Q: A tyrosine sits among the strands of this site, offering a binder both a ring and a hydroxyl. It belongs to a DUF2188 domain-containing protein from Hyphomicrobiales.

The target is: MTDDPDLEFSPLGGLVTRDDRTVQVHIYRIVGSDHGWALEVVDVDDVSTAWDELFATEREAYEEFSRVLDENGIAVFLGDEELPH

The starting nanobody is: EVQLVESGGGVVQPGGSLRLSCAASGFTSSIRFMYWYRQAAGIERELIASIFFGSVPDYVDSVKGRFTISRDNSENTMYLQMNSLRAEDTGLYYCASIVIIHEGGDYSASVYWGQGTLVTVSS

The predicted pose of the binder on its target:
């Protein structure tokens, strides 16, 4: 096998804490692909919130996370919340 | 245990159709990435189609318009519909997926492969 699938993770991702709650922000793309950057947020119980769209840049992915966080608070990403689809 | 199992391969004449399935089991979260690769005798495995959750599928030029990738989220099963098959489509077809592993602020990816299903297009 010469080209296994692999992911490239953005350093813009990482742990984010707001209101004494912490989530993990993953910004990543498929190595060798031009599809764009994915955005996923994972809470401490491994419940994930994933966006259906890909972002042209890693900065745009982070800005969307930041927008949702600022508009909705961190609780939107915790255990009993889901995004559509 | 995480496992991918392909099925649906077989022998068809040029111009025929086959539908391949890739069934996933043992995954603790939804699969975000699914890929189809193929390998003809004597050459390296090539990516032919991919689907990233929530995005349009992508195809290499040699199969675009003839192959359609789709997914059944309720059963963690991916499909590859292959139409207008040609002799050069003969090969072993693999599905693959990536799982992100989380560990306290760190994360990594693990790739899982199926064992392959054989497609033979012969006059």
């Amino acid at each position: 096998m010469t080209d296994d699938p692999d992911l490239e993770f953005s350093p813009l991702g990482g742990l984010v804490t707001r209101d004494d709650r912490t989530v993990q922000v993953h910004i990543y793309r498929i190595v060798g692909s031009d599809h764009g950057w994915a955005l996923e947020v994972v809470d401490v119980d491994d419940v994930s919130t994933a966006w259906d769209e890909l972002f042209a840049t890693e900065r745009e992915a982070y800005e969307e996370f930041s927008r949702v966080l600022d508009e909705n608070g961190i609780a939107v990403f915790l255990g009993d919340e889901e995004l559509p689809h | 245990e995480v496992q991918l199992v392909e099925s649906g391969g077989g022998v068809v004449q040029p111009g025929g159709s086959l539908r391949l399935s890739c069934a996933a089991s043992g995954f603790t979260s939804s699969i975000r990435f699914m890929y189809w690769y193929r390998q003809a005798a004597g050459i390296e495995r090539e990516l032919i189609a991919s689907i990233f959750f929530g995005s349009v599928p992508d195809y290499v030029d040699s199969v675009k318009g003839r192959f359609t990738i789709s997914r059944d989220n309720s059963e963690n099963t991916m499909y590859l519909q292959m139409n207008s098959l040609r002799a050069e489509d003969t090969g072993l077809y693999y599905c693959a997926s990536i799982v992100i592993i989380h560990e306290g602020g760190d994360y990594s990816a693990s790739v899982y492969w199926g064992q392959g299903t054989l497609v033979t297009v012969s006059s």

How should I read its mutants?

A: Every structure and every shift in binding is computed, with nothing measured. Numbering runs sequentially along each chain and follows no antibody scheme. All swaps are in the binder.

Q: What's the binding outcome of Phe33Leu, in CDR1?

A: A predicted reduction. Neither the start nor this mutant can be placed reliably on the target, so contacts cannot explain the cost of losing the ring.

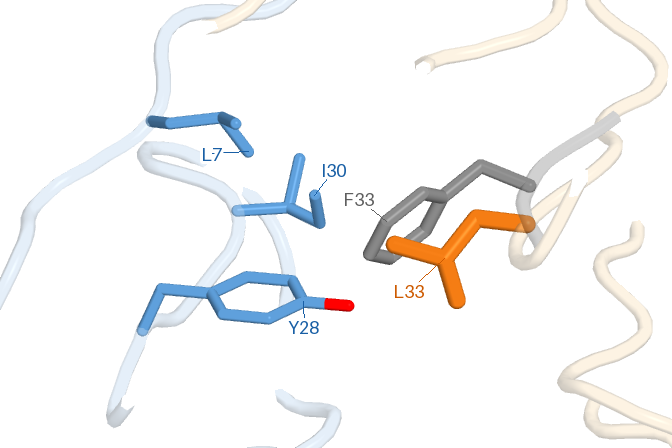
Phe33Leu, with the old side chain gray, the new one orange, and target Leu7, Tyr28 and Ile30 blue. Only one of the repeated predictions is pictured each time, with dashes for its possible hydrogen bonds; only those that persist from model to model count as bonds in the text.

Q: Rank Asp58Asn, in CDR2, against the start: which binds more strongly?

A: The start, as modelled. The swap removes a negative charge at similar size, but the binding arrangement remains uncertain.

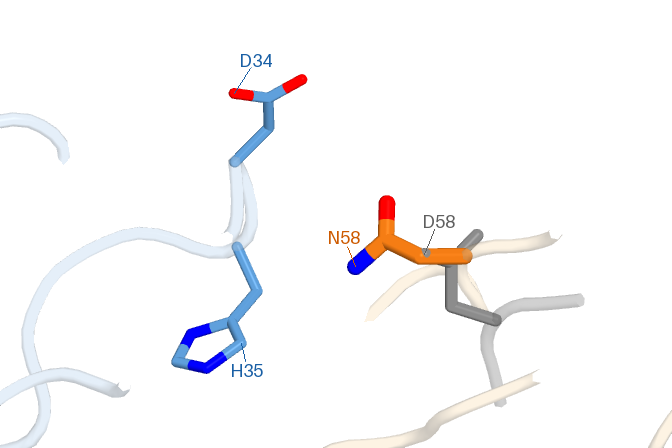
Asp58Asn with target Asp34 and His35.

Q: Does Ser108Thr, in CDR3, make the binder less effective?

A: No, it is predicted to be about equally effective. The extra methyl group leaves the placement unresolved.

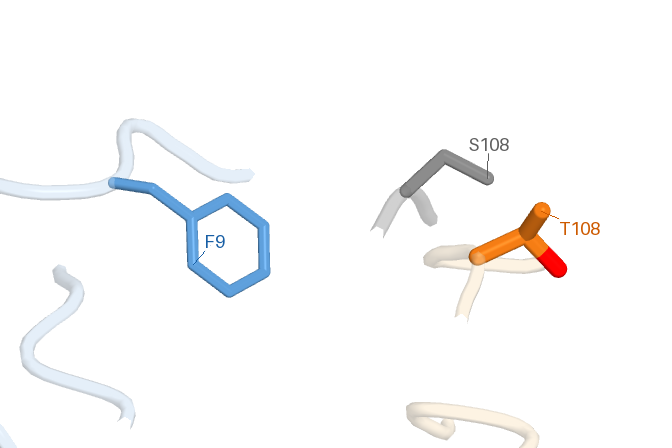
Ser108Thr with target Phe9.

Q: What comes of Ile98Arg, also in CDR3?

A: A reduction in predicted binding. A long, charged chain may be a poor substitute for a compact hydrophobic one, though no dependable structure shows why.

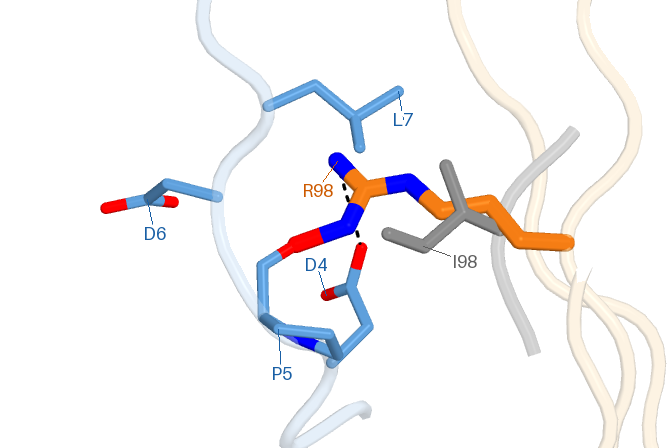
Ile98Arg with target Asp4, Pro5, Asp6 and Leu7.

Q: Which binds more strongly, the CDR3 mutant Tyr107Thr or the start?

A: Neither; their predictions look equivalent. Since neither docks convincingly, this says little about the ring's value in a formed interface.

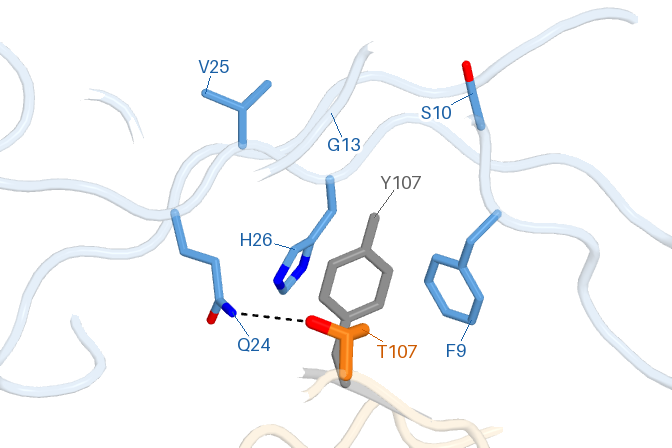
Tyr107Thr with target Phe9, Gln24 and His26.

Q: Does Arg32His, in CDR1, weaken binding?

A: No, computed binding is about the same, still without a clear placement. The start remains the best design so far.

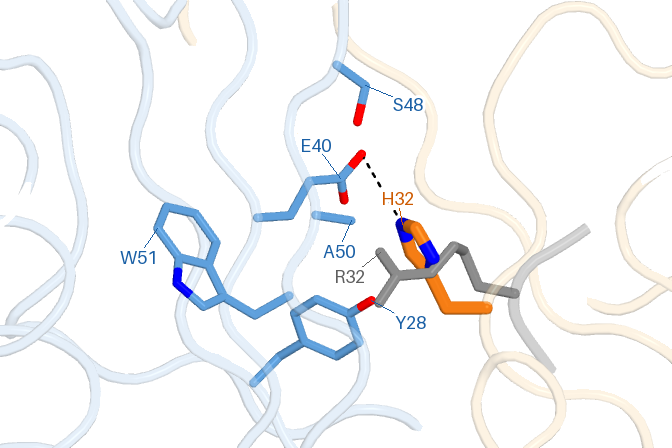
Arg32His with target Tyr28, Glu40 and Ser48.

Q: What's the outcome of Gly105Phe, at a CDR3 glycine with no established contacts?

A: A large predicted improvement, and the binder now takes a well-defined position. Phe105 lies against target Leu15, Thr22, Val23, Gln24, Asp43 and Val44, with a backbone hydrogen bond to Gln24. The broad ring probably anchors the loop by covering nonpolar surface that glycine cannot reach. This swap is carried forward.

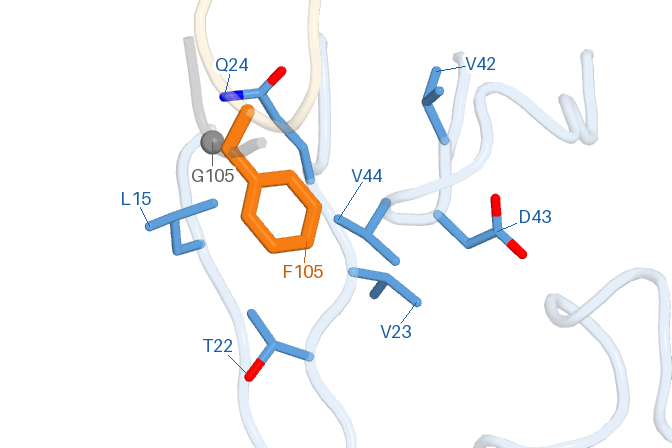
Gly105Phe, with the old binder laid onto the new pose, beside target Leu15, Gln24 and Val44.

Q: Val56 in CDR2 grazes target His35, while Tyr107 rests against target Phe9, Gln24 and His26. How does Val56Ser with Tyr107Pro rank against the best design so far?

A: The best design so far is predicted to bind more strongly. Ser56 still grazes His35, and Pro107 keeps Phe9 and His26 but loses Gln24. Binder Ile100 also leaves target His26, and binder His102 loses its packing and hydrogen bond with target Asp46. Proline may distort CDR3, but this pair cannot separate the swaps.

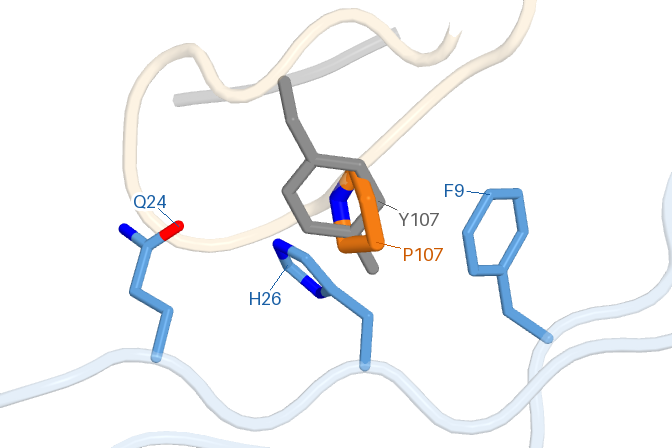
Tyr107Pro with target Phe9, Gln24 and His26.

Q: Phe33 now sits against target Leu7, Tyr28 and Ile30. Does Phe33Tyr make the binder less effective?

A: No, more effective by prediction, and the swap is kept. Tyr33 has the same partners, while binder Tyr35 loses target Ile30 and binder Trp113 loses target Pro5. Given the leucine result, this patch seems to suit an aromatic ring, but the contacts don't explain the hydroxyl's benefit.

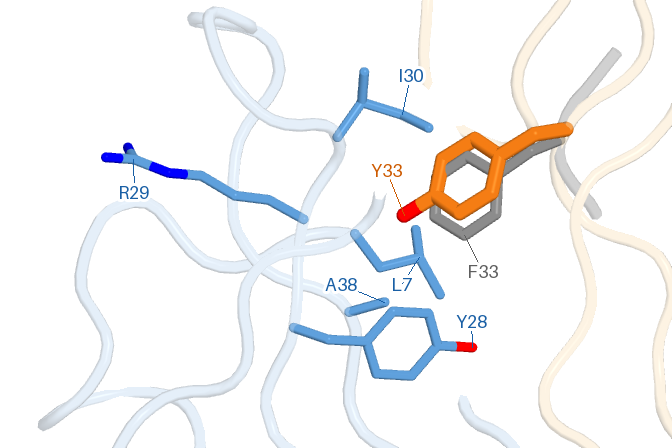
Phe33Tyr with target Leu7, Tyr28 and Ile30.

Q: What does Val56Ser do alone, given that the valine only brushes target His35?

A: It reduces predicted binding. Serine brushes His35 too, and the binder's framework Tyr37 stops packing against target Asp3. Valine may help shape CDR2, since nothing local accounts for the loss. The earlier pair's decline therefore can't be pinned on proline alone.

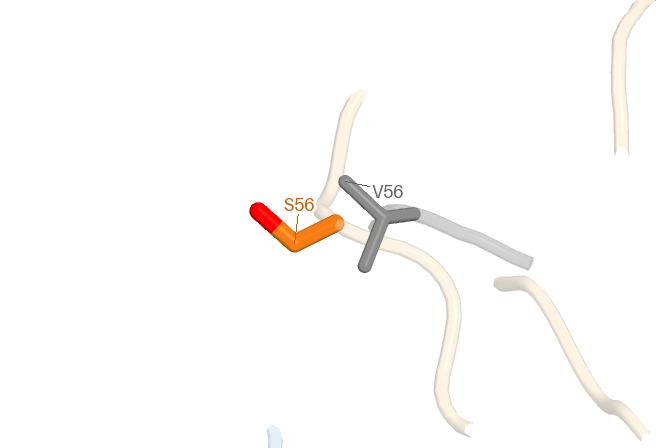
Val56Ser, with no target residue near enough to draw.

Q: Pro57 in CDR2 has no lasting target contact. Which is stronger, Pro57Ala or the best design so far?

A: Neither; they are modelled as about equal, so proline stays. Ala57 skims target His35, and binder Tyr35, Phe52 and Phe53 gain contact with target Ile30, Glu53 and Asp52, respectively. Extra contacts need not mean a better design.

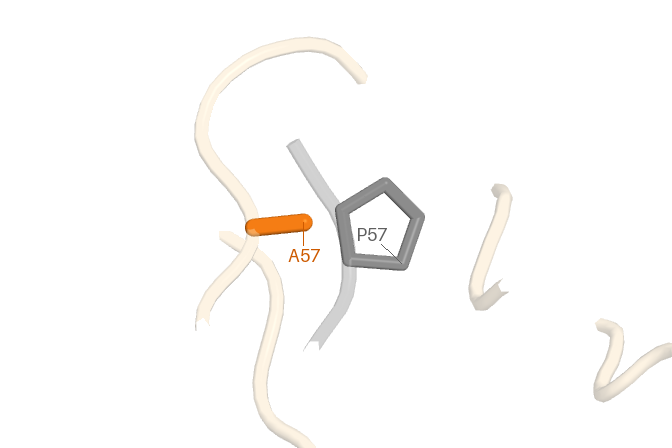
Pro57Ala, with no target residue close enough to show.

Q: Tyr33 meets target Leu7, Tyr28 and Ile30, and Ser55 in CDR2 touches and hydrogen-bonds to target His35. Does Tyr33Leu with Ser55Ile render the binder less effective?

A: Yes, far less effective in the prediction. Leu33 retains only Ile30, and Ile55 trades His35 for target Leu54. Hydrogen bonds from binder Tyr37 to target Asp3 and binder Asp58 to His35 also vanish. Losing the ring plausibly contributes, as with Phe33Leu, but each swap's share is unknown.

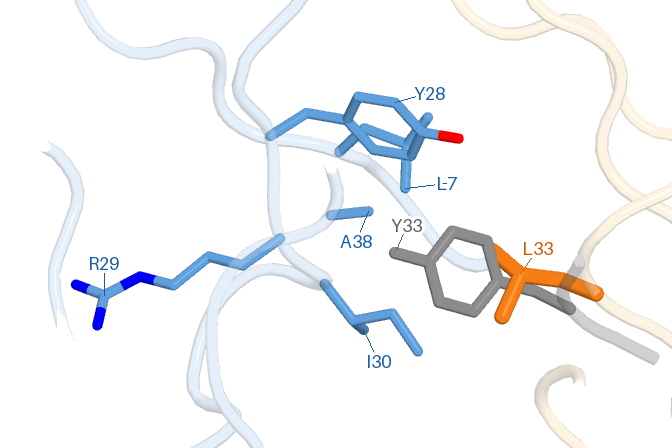
Tyr33Leu with target Leu7, Tyr28 and Ile30.

Q: Ile98 lies along target Pro5, Asp6 and Leu7. What's the binding outcome of Ile98Leu?

A: A large predicted reduction. Leu98 loses Asp6, and binder Ile100 and His102 lose their packing and hydrogen bond, respectively, with target His26, despite gains in the other loops. With arginine also unfavorable, isoleucine's branch near the backbone may be what seats CDR3.

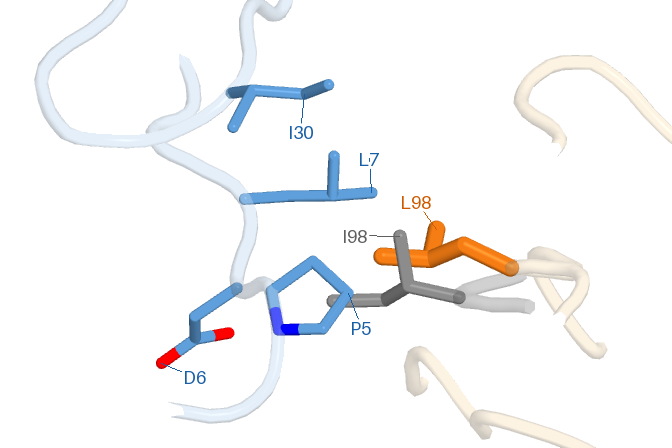
Ile98Leu with target Pro5, Asp6 and Leu7.

Q: Phe105 spans the target patch around Leu15, Val23 and Val44. Rank Phe105Leu against the best design so far.

A: The phenylalanine version has the stronger computed binding. Leu105 keeps the backbone hydrogen bond to target Gln24 but packs only against Leu15, and binder His102 loses its hydrogen bond to target Asp46. Leucine seems too small to cover the patch.

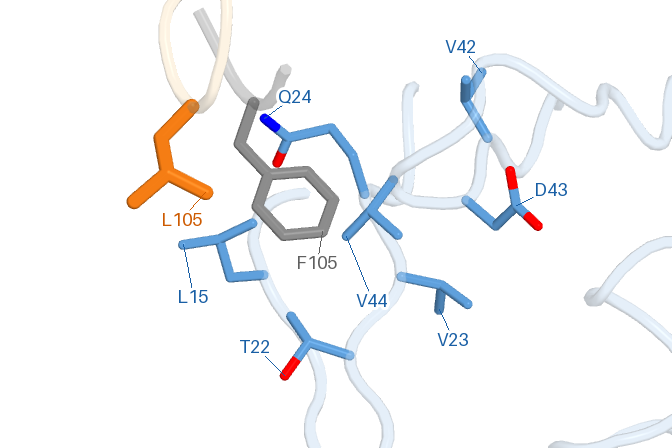
Phe105Leu with target Leu15, Gln24 and Val44.

Q: Does Phe105Thr, on that same patch, weaken binding?

A: Yes, it is expected to be far weaker. Thr105 likewise keeps just Leu15 and the Gln24 bond, and the His102 bond to Asp46 goes again. Being smaller and more polar than leucine, threonine probably buries even less nonpolar surface.

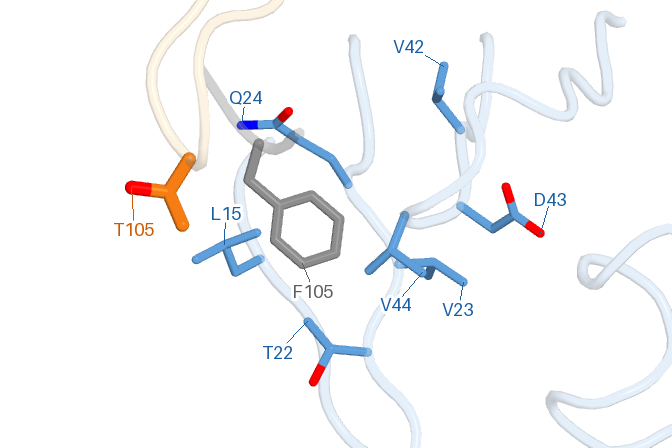
Phe105Thr with target Leu15, Val23 and Gln24.

Q: And what results from replacing that ring through Phe105Met?

A: A reduction in modelled binding. Met105 touches only target Leu15, and both the Gln24 and Asp46 hydrogen bonds are lost. A flexible hydrophobic chain apparently cannot stand in for a flat ring.

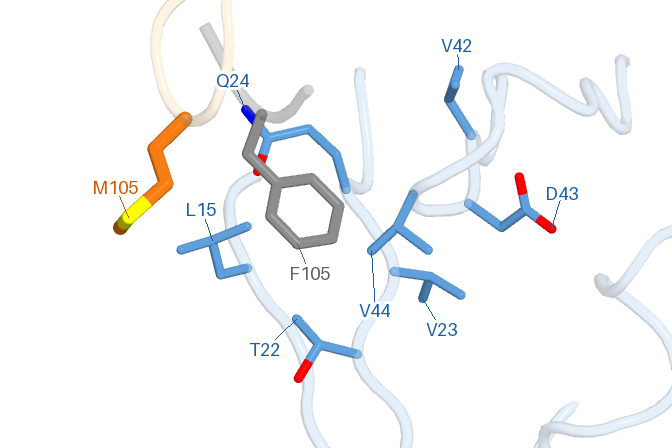
Phe105Met with target Leu15, Gln24 and Asp43.

Q: Ser55 hydrogen-bonds to target His35, and Ala109 in CDR3 touches target Leu7. Which binds more strongly, Ser55Gly with Ala109Thr or the best design so far?

A: The mutant appears stronger in the prediction, and both swaps are kept. Gly55 makes no persistent contact, while Thr109 reaches target Phe9 as well as Leu7. Binder Arg32 gains a hydrogen bond to target Ser48, and binder Tyr35 and Phe52 pick up target Ile30 and Asp52, though some packing at target Asp3 and Pro5 goes. Threonine may fill space and glycine may relax CDR2, but neither can be credited alone.

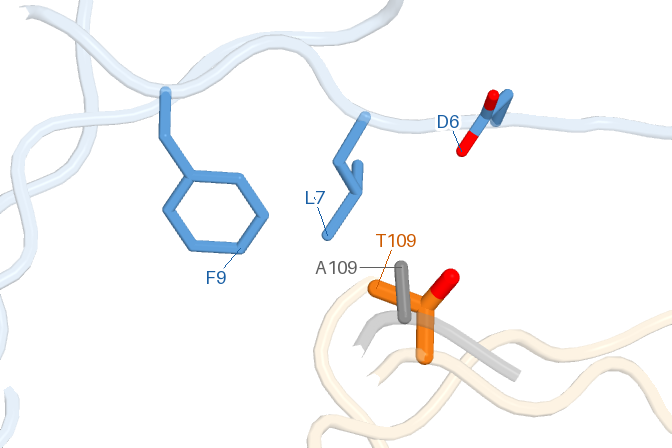
Ala109Thr with target Asp6, Leu7 and Phe9.

Q: Which design ranks highest overall?

A: The one carrying Phe33Tyr, Ser55Gly, Gly105Phe and Ala109Thr. It has a confidently modelled interface and is predicted to bind far better than the start.

Its sequence is: EVQLVESGGGVVQPGGSLRLSCAASGFTSSIRYMYWYRQAAGIERELIASIFFGGVPDYVDSVKGRFTISRDNSENTMYLQMNSLRAEDTGLYYCASIVIIHEGFDYSTSVYWGQGTLVTVSS

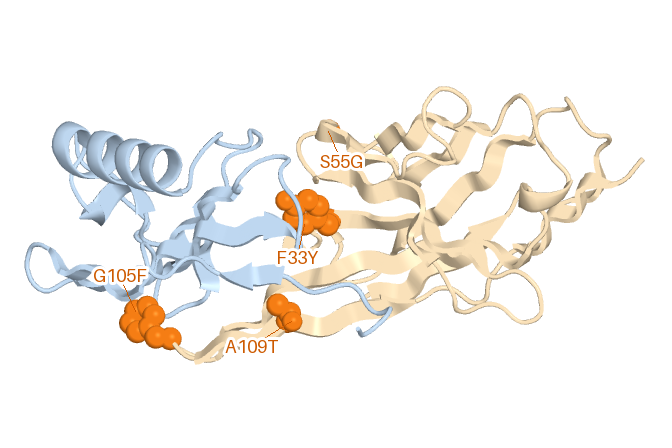
The final complex, with the target pale blue, the binder pale orange, and side chains that differ from the start as orange spheres.

Q: So what does this target want from a binder?

A: The predictions favor closely fitted hydrophobic shapes. Foremost are phenylalanine at binder position 105, over target Leu15, Val23 and Val44, and isoleucine at 98, along target Asp6 and Leu7. They also favor an aromatic ring at 33, preferably tyrosine, against target Leu7, Ile30 and that strand tyrosine, Tyr28. Valine beats serine at 56, and glycine at 55 with threonine at 109 is favored as a pair.

Around these, binder Ile100 and Tyr107 cover target Phe9 and His26. Binder Arg32 forms a salt bridge with target Glu40, Asp58 hydrogen-bonds to target His35, and His102 to target His26 and Asp46, though no swap isolates these interactions in the settled complex.

The predictions argue against smaller or nonaromatic side chains at 33 and 105, arginine or even leucine at 98, and, more tentatively, asparagine at 58 and proline at 107. At the main anchors, a side chain seems to need a matching shape as well as hydrophobicity.